# An antibody Fv against the helical face of SUI1

The binder covers two helical stretches and their adjoining loops on a putative translation initiation factor SUI1 from Eimeriorina. Charged side chains border a hydrophobic patch on this surface.

Target sequence: MSLDIQNFGVSDPFANDTSQAGGAGGSSTHLIHIRNQQRNGRKSVTTVQGLDKSLDLKKMVRALKKQFSCNGTVIEDPEHGSIIQLQGDQRHAVKEFLEREAICSVDQIRIHGA

Starting Fv: VH: QVQLQESGPGLVKPSETLSLTCTVSGFSMSIYDLHWVRQAPGKGLEWLGVIDDQGDISYNTPFTSRLTISVDTSKNQFSLKLSSVTAADTAVYYCARMGFGYFLHWGQGTLVTVSS VL: EIVLTQSPDFQSVTPKEKVTITCRASQSVSKNLHWYQQKPDQSPKLLIKHATSLASGIPSRFSGSGSGTDFTLTINSLEAEDAATYYCQQTYTKPLTFGQGTKLEIK

Backbone model:
């Protein structure tokens, strides 16, 4: 697998995030945050945070990898819960997918770092 | 446009095999779970089985000995065969696509009557 | 197998009234419970997913609540077009199961 989270040269996928999901202690369980982190000059990683835990995220990652022809995985983060990580800048493709599959409403989606 | 459409004979004789095909378009069959659900006249919905995005098949317990689900990706079709049918198998048969925990897309349904 | 029991089986209702339909699971299904509407000679239509989330294009008079074993579908102000049969369905574990249905008629 060419996607290796440890080998992207990024120590923390949230390190270069220019915005934060909600304030500290904020209640944002219904918001979906889609971020792009520049790993180096030509590579980046897209993260999707806040998806409902009742969703089968491993199956969703399989679908996203096939549809976007990219690498991806599910990361378990103690602070942010389960996070989907995809190779490249997939922010708008993910937004379109979430809407098309009726996973959430457009009002719940927050795209960061445009 | 996501579409699913059932086809097959509307009348099947008792003890024979009921055979239906669902033709899909607007999505890749290798990405989503494909289900069969039926509804006897005037009755509720009954789940029959699934073939998932990894090709694994599961059947509802009463049907494990009689039901076969298969797929032909080159034709965008998946199929149901139910052997040894009786009048109790008379129903509208639906194919449905499950993405990630719910049925958003259904076929129109096809009535199969089991009668002599 | 998880049995879903709906109540009531049938209800005749006046337009503009509030309607409540319940679904009880024989064991916890967490939030993996969904509601469908079915009109005569039509395929089921998704109304509510994951207990509380309104599906795209569904009028806001529909709402869902609950988690675990006890779930409710509410139609806040019934419209004539809401005459249909309503089903709950769980996707927590296979085999997937549906409630027996609740038929709503308009008086």
């Amino acid at each position: 697998m060419s996607l290796d989270i440890q080998n992207f040269g990024v120590s923390d996928p949230f390190a270069n995030d220019t915005s934060q999901a909600g304030g500290a202690g904020g209640s944002s369980t219904h918001l979906i945050h889609i971020r792009n982190q520049q790993r180096n000059g030509r590579k980046s990683v897209t993260t999707v945070q806040g998806l409902d835990k009742s969703l089968d995220l491993k199956k969703m990652v399989r679908a996203l990898k096939k549809q976007f022809s990219c690498n991806g995985t599910v990361i378990e983060d103690p602070e942010h819960g389960s996070i989907i990580q995809l190779q490249g800048d997939q922010r708008h493709a993910v937004k379109e997918f979430l809407e098309r599959e009726a996973i959430c409403s457009v009002d719940q989606i927050r795209i960061h770092g445009a | 446009q996501v579409q699913l459409q059932e086809s097959g004979p509307g009348l099947v004789k008792p003890s024979e095999t009921l055979s239906l095909t669902c033709t899909v378009s607007g999505f890749s069959m290798s990405i989503y779970d494909l289900h069969w659900v039926r509804q006897a006249p005037g009755k509720g919905l009954e789940w029959l089985g699934v073939i998932d995005d990894q090709g694994d098949i599961s059947y509802n317990t009463p049907f494990t000995s009689r039901l076969t689900i298969s797929v032909d990706t080159s034709k965008n079709q998946f199929s149901l065969k139910l052997s040894s049918v009786t009048a109790a198998d008379t129903a509208v048969y639906y194919c449905a696509r499950m993405g990630f925990g719910y049925f958003l897309h259904w076929g129109q349904g096809t009535l199969v009557t089991v009668s002599s | 197998e998880i049995v879903l029991t709906q109540s009531p089986d049938f209800q005749s209702v006046t337009p503009k009234e509030k309607v409540t339909i319940t679904c009880r699971a024989s064991q916890s299904v967490s939030k993996n419970l969904h509601w469908y509407q079915q009109k005569p000679d039509q395929s089921p239509k998704l109304l509510i997913k994951h207990a509380t989330s309104l599906a795209s294009g569904i009028p806001s008079r529909f709402s869902g609540s609950g988690s675990g074993t006890d779930f409710t579908l509410t139609i806040n102000s019934l419209e004539a077009e809401d005459a249909a049969t309503y089903y709950c369905q769980q996707t927590y574990t296979k085999p997937l199961t549906f409630g027996q249905g609740t038929k709503l008629e308009i008086k």

Numbering runs sequentially along each chain and follows no antibody scheme. One target helix presents Lys59, Met60, Arg62, Ala63, Lys66 and Gln67, and the other Phe97 and Glu101. The target's loops add Asp52, Ser54, Leu55, Asp56, Ala102 and Ile103.

All structures and effects on binding here are computed predictions, not measurements. Each mutant is compared with the parent sequence, the best design so far, and its swaps carry forward only if it ranks higher.

## Heavy-chain contacts with the helices

With arginine in place of heavy Asp53 and methionine in place of heavy Phe100, the target is predicted to be engaged far worse than by the parent sequence. Asp53 forms salt bridges with target Lys59 and Arg62, while Phe100 lies on the hydrophobic patch. The mutant has no reliable pose, so charge repulsion and lost aromatic packing are only inferences.

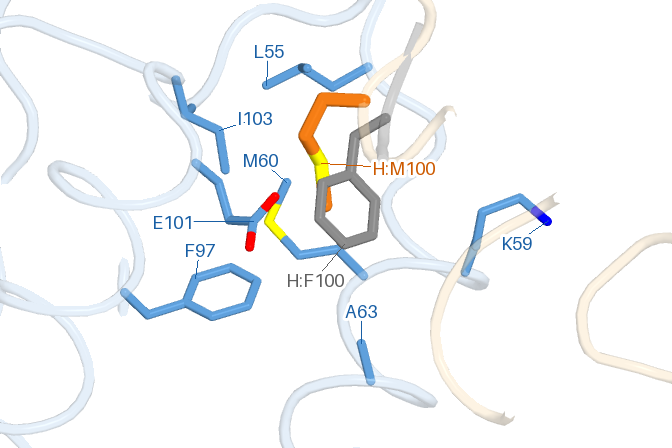
Methionine (orange) in place of heavy Phe100 (gray) is overlaid on the parent pose, near target Met60, Phe97 and Ile103 (blue). Dashes in these pictures mark polar contacts in a single prediction; the text follows the consensus of the predictions, so the two can differ.

Glutamate in place of heavy Ser30 and tyrosine in place of heavy Gln54 give a looser predicted binder than the parent sequence. Position 30 keeps its backbone hydrogen bond to target Lys66. Tyrosine still rests against target Arg62 but lacks glutamine's hydrogen bond to it, which may explain the loss.

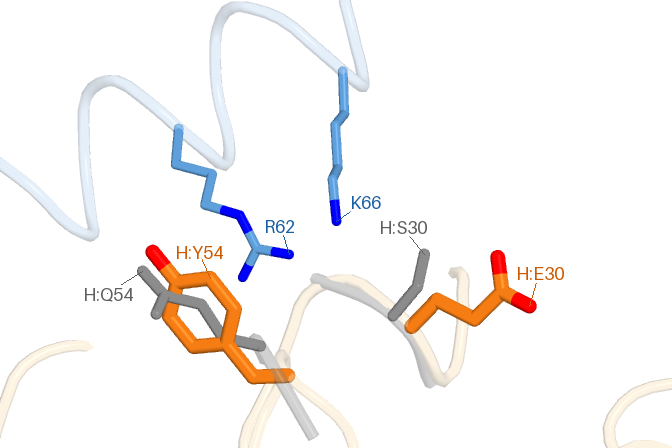
Tyrosine in place of heavy Gln54 and glutamate in place of heavy Ser30 appear with target Arg62 and Lys66.

Glutamate in place of heavy Asp53, valine in place of heavy Tyr102 and leucine in place of light Asn32 appear to impair modelled binding. Glutamate preserves the salt bridges, and leucine meets target Ser54. However, valine loses tyrosine's hydrogen bond to the target Glu101 backbone, and light Lys49 and His50 lose packing with target Ile103 and Ser54, respectively. The cost plausibly lies around these loops.

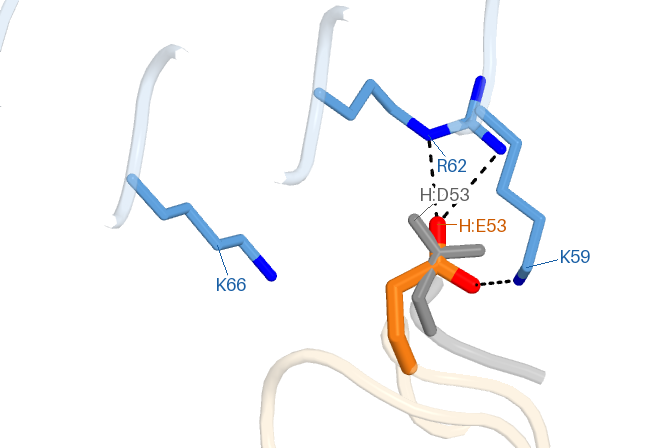
Glutamate in place of heavy Asp53 appears with target Lys59, Arg62 and Lys66.

The binder with isoleucine in place of heavy Ser30, methionine in place of heavy Gln54 and tyrosine in place of heavy Arg97 is expected to bind far less avidly than the parent sequence. It cannot be placed with confidence. Removing the Arg97 salt bridge to target Glu101 and the Gln54 hydrogen bond to target Arg62 may weaken the hold on both helices.

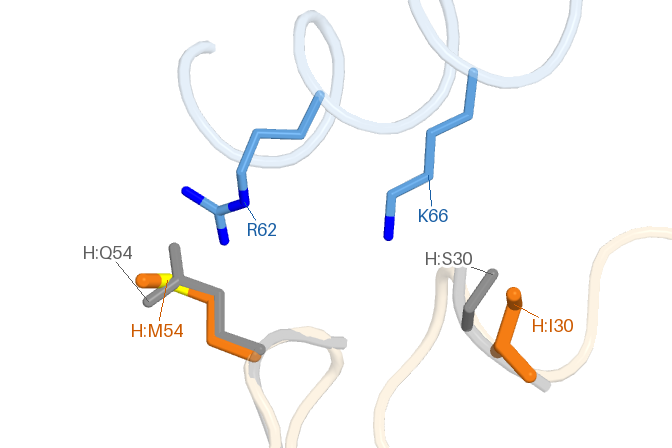
Methionine in place of heavy Gln54 and isoleucine in place of heavy Ser30 appear with target Arg62 and Lys66.

## Heavy CDR3 and the hydrophobic patch

With serine in place of heavy Gly101 and phenylalanine in place of heavy Tyr102, the target is predicted to be engaged better than by the parent sequence. Serine packs against target Leu55, where glycine has no stable contact. Phenylalanine trades the hydrogen bond to target Glu101 for packing against target Ala102. Heavy Phe100 gains a backbone-to-backbone hydrogen bond with target Asp56, and light Asn32 bonds to and packs against target Ser54. The loop seems better seated, though neither swap can be credited alone. Both carry forward.

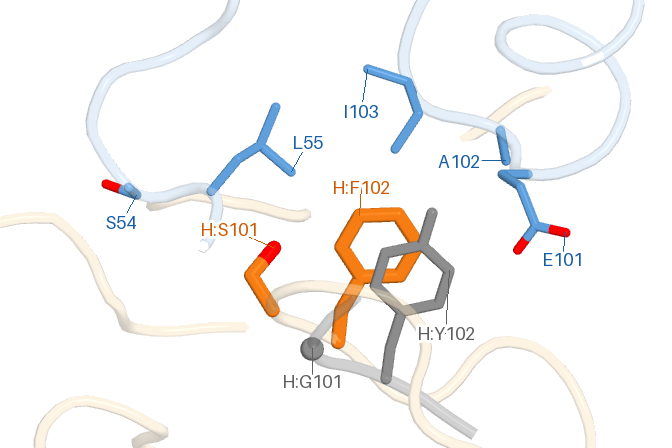
Serine in place of heavy Gly101 and phenylalanine in place of heavy Tyr102 appear with target Leu55, Glu101 and Ala102.

Leucine in place of heavy Ile31, glycine in place of heavy Ser101 and aspartate in place of light Ser53 yield a looser predicted binder than the new parent sequence. Leucine covers target Ala63, Lys66 and Gln67 as isoleucine does. The likelier costs are glycine's lost contact with target Leu55 and the new negative charge near target Asp52.

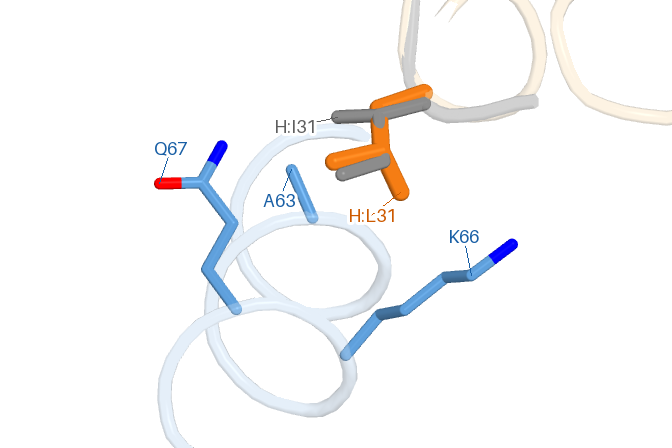
Leucine in place of heavy Ile31 appears with target Ala63, Lys66 and Gln67.

Leucine in place of heavy Phe100 and isoleucine in place of heavy Leu104 appear to impair modelled binding severely. Leu100 reaches the hydrophobic patch but loses target Ala63, Glu101 and the Asp56 backbone bond. Ile104 gives up target Ala102, and heavy Ser101 leaves target Leu55. Both swaps stay hydrophobic, suggesting that shape matters here.

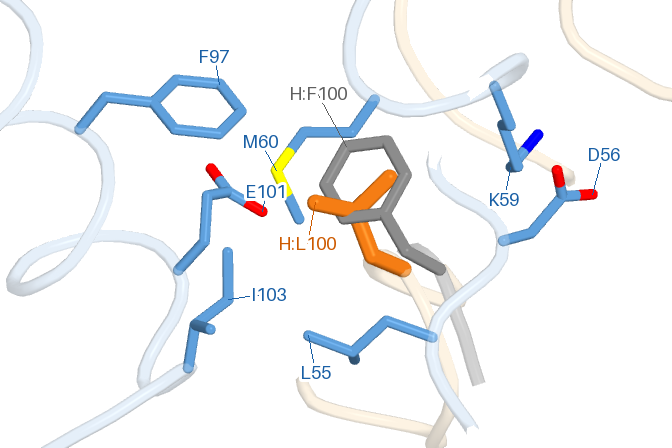
Leucine in place of heavy Phe100 appears with target Lys59, Met60, Phe97 and Ile103.

The binder with leucine in place of heavy Gly99 and threonine in place of light Lys31 is expected to bind far less avidly than the parent sequence. Light position 31 only grazes target Ser54 either way. Leucine reaches target Phe97 and Glu101, but heavy Phe100 loses its target Glu101 packing and Asp56 bond, as though crowded by its larger neighbour.

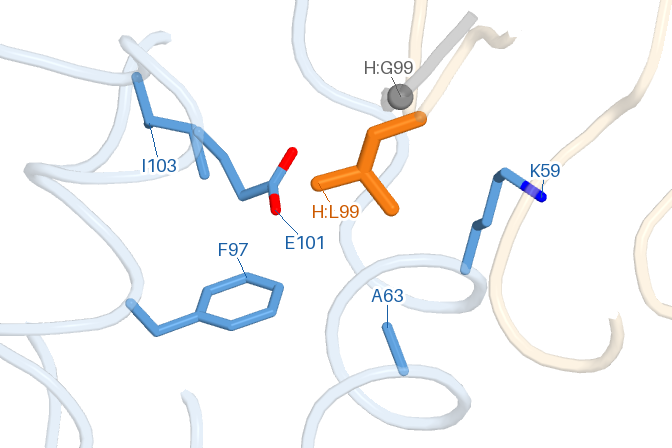
Leucine in place of heavy Gly99 appears with target Lys59, Phe97 and Glu101.

## Around target Lys59 and Glu101

With tyrosine in place of heavy Asp33 and alanine in place of heavy Arg97, predicted engagement is far worse than with the parent sequence. The swaps remove the charges that pair with target Lys59 and Glu101, respectively. That is a plausible cause, but no dependable pose confirms it.

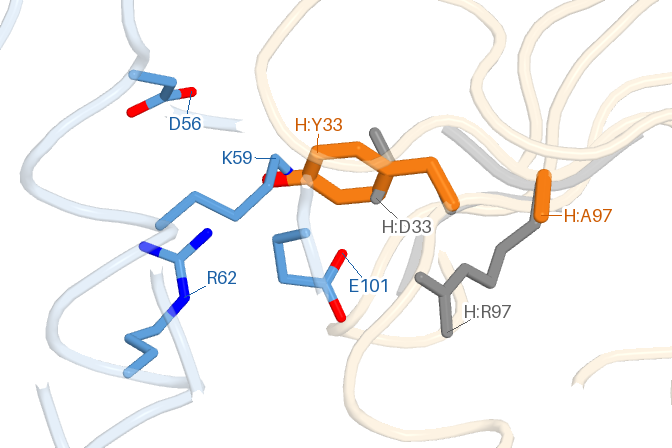
Tyrosine in place of heavy Asp33 and alanine in place of heavy Arg97 are overlaid on the parent pose, near target Lys59 and Glu101.

Proline in place of heavy Phe102 and leucine in place of light Thr52 make a looser predicted binder than the parent sequence. Neither residue at light 52 holds the target. Proline loses the packing against target Ala102 and may distort the loop. The hydrogen bonds from heavy Tyr32 to target Gln67 and heavy Gln54 to target Arg62 also disappear.

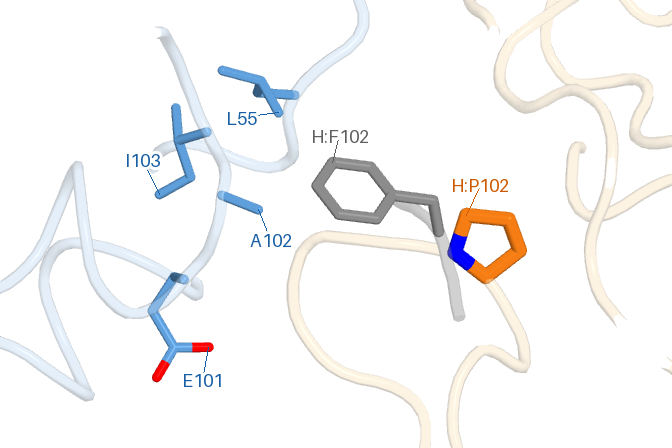
Proline in place of heavy Phe102 appears with target Ala102 and Ile103.

Phenylalanine in place of heavy Tyr32, glycine in place of heavy Asp33 and tyrosine in place of heavy Leu104 appear to impair modelled binding. Positions 32 and 104 keep their packing, but Phe32 lacks the hydroxyl for bonding to target Gln67 and Glu101. Target Lys59 loses its salt bridges to heavy Asp33 and Asp53, and new backbone bonds from heavy Met98 and Gly99 apparently fail to compensate.

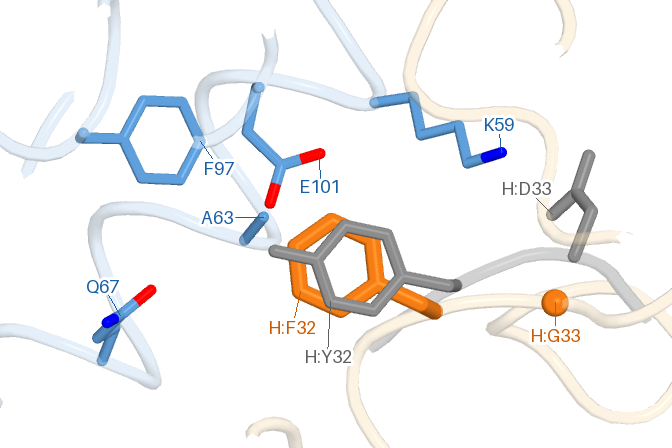
Phenylalanine in place of heavy Tyr32 and glycine in place of heavy Asp33 appear with target Lys59, Gln67 and Glu101.

The binder with isoleucine in place of heavy Met29, glycine in place of heavy Ser101 and serine in place of light Thr91 is expected to bind less avidly than the parent sequence. Of the replaced residues, only Ser101 steadily touches the target. Its packing against target Leu55 goes, as does the bond between heavy Phe100 and target Asp56, again suggesting a role for serine without isolating it.

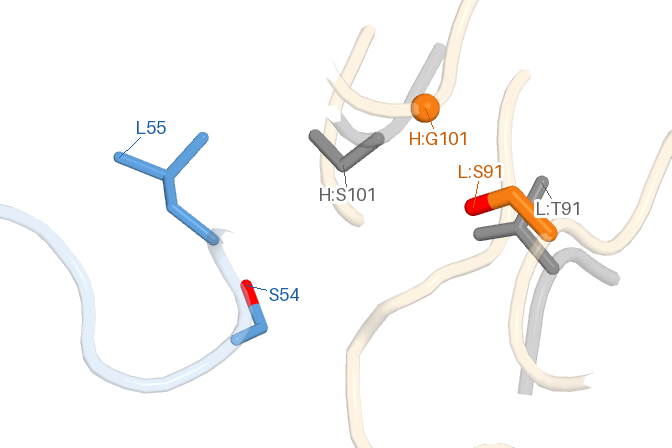
Glycine in place of heavy Ser101 and serine in place of light Thr91 appear with target Ser54 and Leu55.

With lysine in place of heavy Arg97 and glutamine in place of heavy Leu104, the target is predicted to be engaged far worse than by the parent sequence. Lysine keeps the charge but not the salt bridge to target Glu101, perhaps lacking arginine's reach. Glutamine hydrogen-bonds to that glutamate but surrenders the packing against target Ala102.

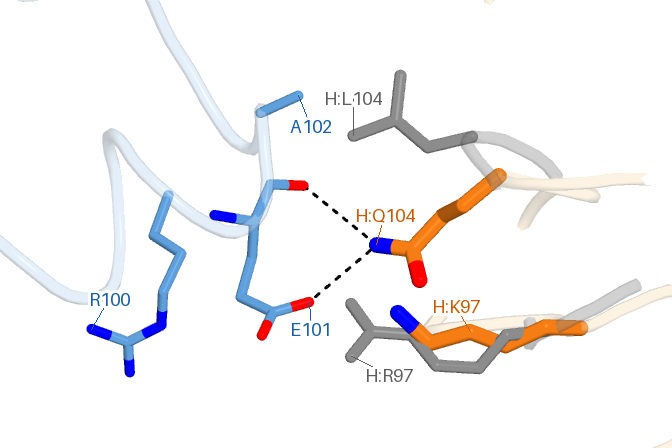
Lysine in place of heavy Arg97 and glutamine in place of heavy Leu104 appear with target Arg100, Glu101 and Ala102.

## The light-chain rim and heavy CDR2

Lysine in place of heavy Asp56, glutamate in place of light Ser30 and histidine in place of light Asn32 produce a tighter predicted binder than the parent sequence. The first two positions make no lasting target contact before or after. Histidine keeps the packing against target Ser54 but drops the hydrogen bond. These contacts do not explain the gain. All three swaps carry forward.

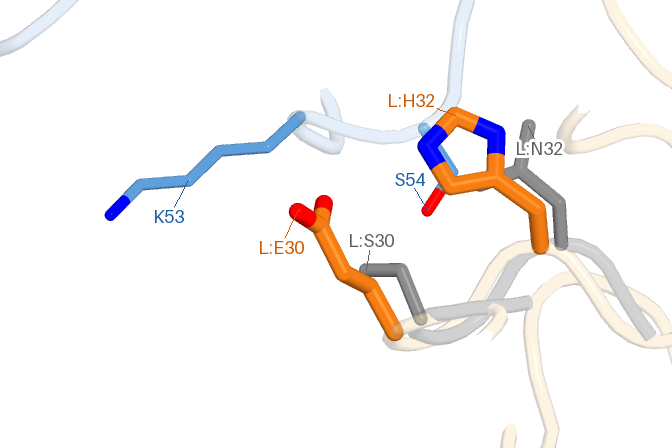
Histidine in place of light Asn32 and glutamate in place of light Ser30 appear with target Lys53 and Ser54.

Glutamine in place of heavy Asp53 and isoleucine in place of light Lys49 appear to impair modelled binding relative to this parent sequence. Glutamine replaces the salt bridges to target Lys59 and Arg62 with hydrogen bonds and packing. Isoleucine loses lysine's bond to the target Ala102 backbone and its packing against target Ile103. Either loss could be responsible.

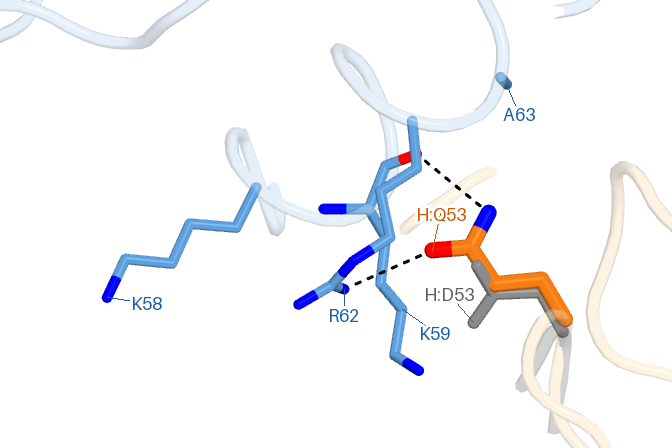
Glutamine in place of heavy Asp53 appears with target Lys59 and Arg62.

## The interface as a whole

The best design carries heavy Lys56, Ser101 and Phe102 with light Glu30 and His32. It is predicted to bind far better than the starting Fv, with a confidently modelled interface.

Best design: VH: QVQLQESGPGLVKPSETLSLTCTVSGFSMSIYDLHWVRQAPGKGLEWLGVIDDQGKISYNTPFTSRLTISVDTSKNQFSLKLSSVTAADTAVYYCARMGFSFFLHWGQGTLVTVSS VL: EIVLTQSPDFQSVTPKEKVTITCRASQSVEKHLHWYQQKPDQSPKLLIKHATSLASGIPSRFSGSGSGTDFTLTINSLEAEDAATYYCQQTYTKPLTFGQGTKLEIK

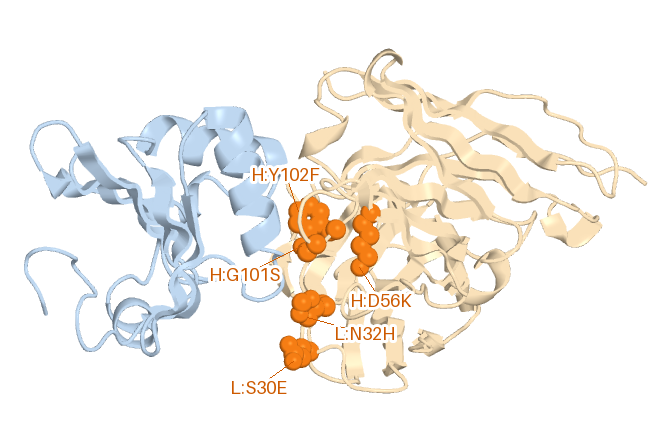
The whole complex shows the target in pale blue, the binder in pale orange and side chains changed from the start as orange spheres.

The predictions favor an aromatic centre ringed by complementary charges, although no swap is tested alone. On the heavy chain, that means Phe100 on the hydrophobic patch, a small Gly99 beside it, Ser101 against target Leu55, and Phe102 and Leu104 over target Ile103 and Ala102. Around these, they favor acidic heavy Asp33 and Asp53 facing target Lys59 and Arg62, heavy Arg97 paired with target Glu101, and hydrogen-bonding side chains at heavy Tyr32, heavy Gln54 and light Lys49. They argue against removing or reversing those charges, adding bulk at heavy 99, placing an acid near target Asp52, and assuming that lysine can stand in for heavy Arg97 or an aliphatic side chain for heavy Phe100.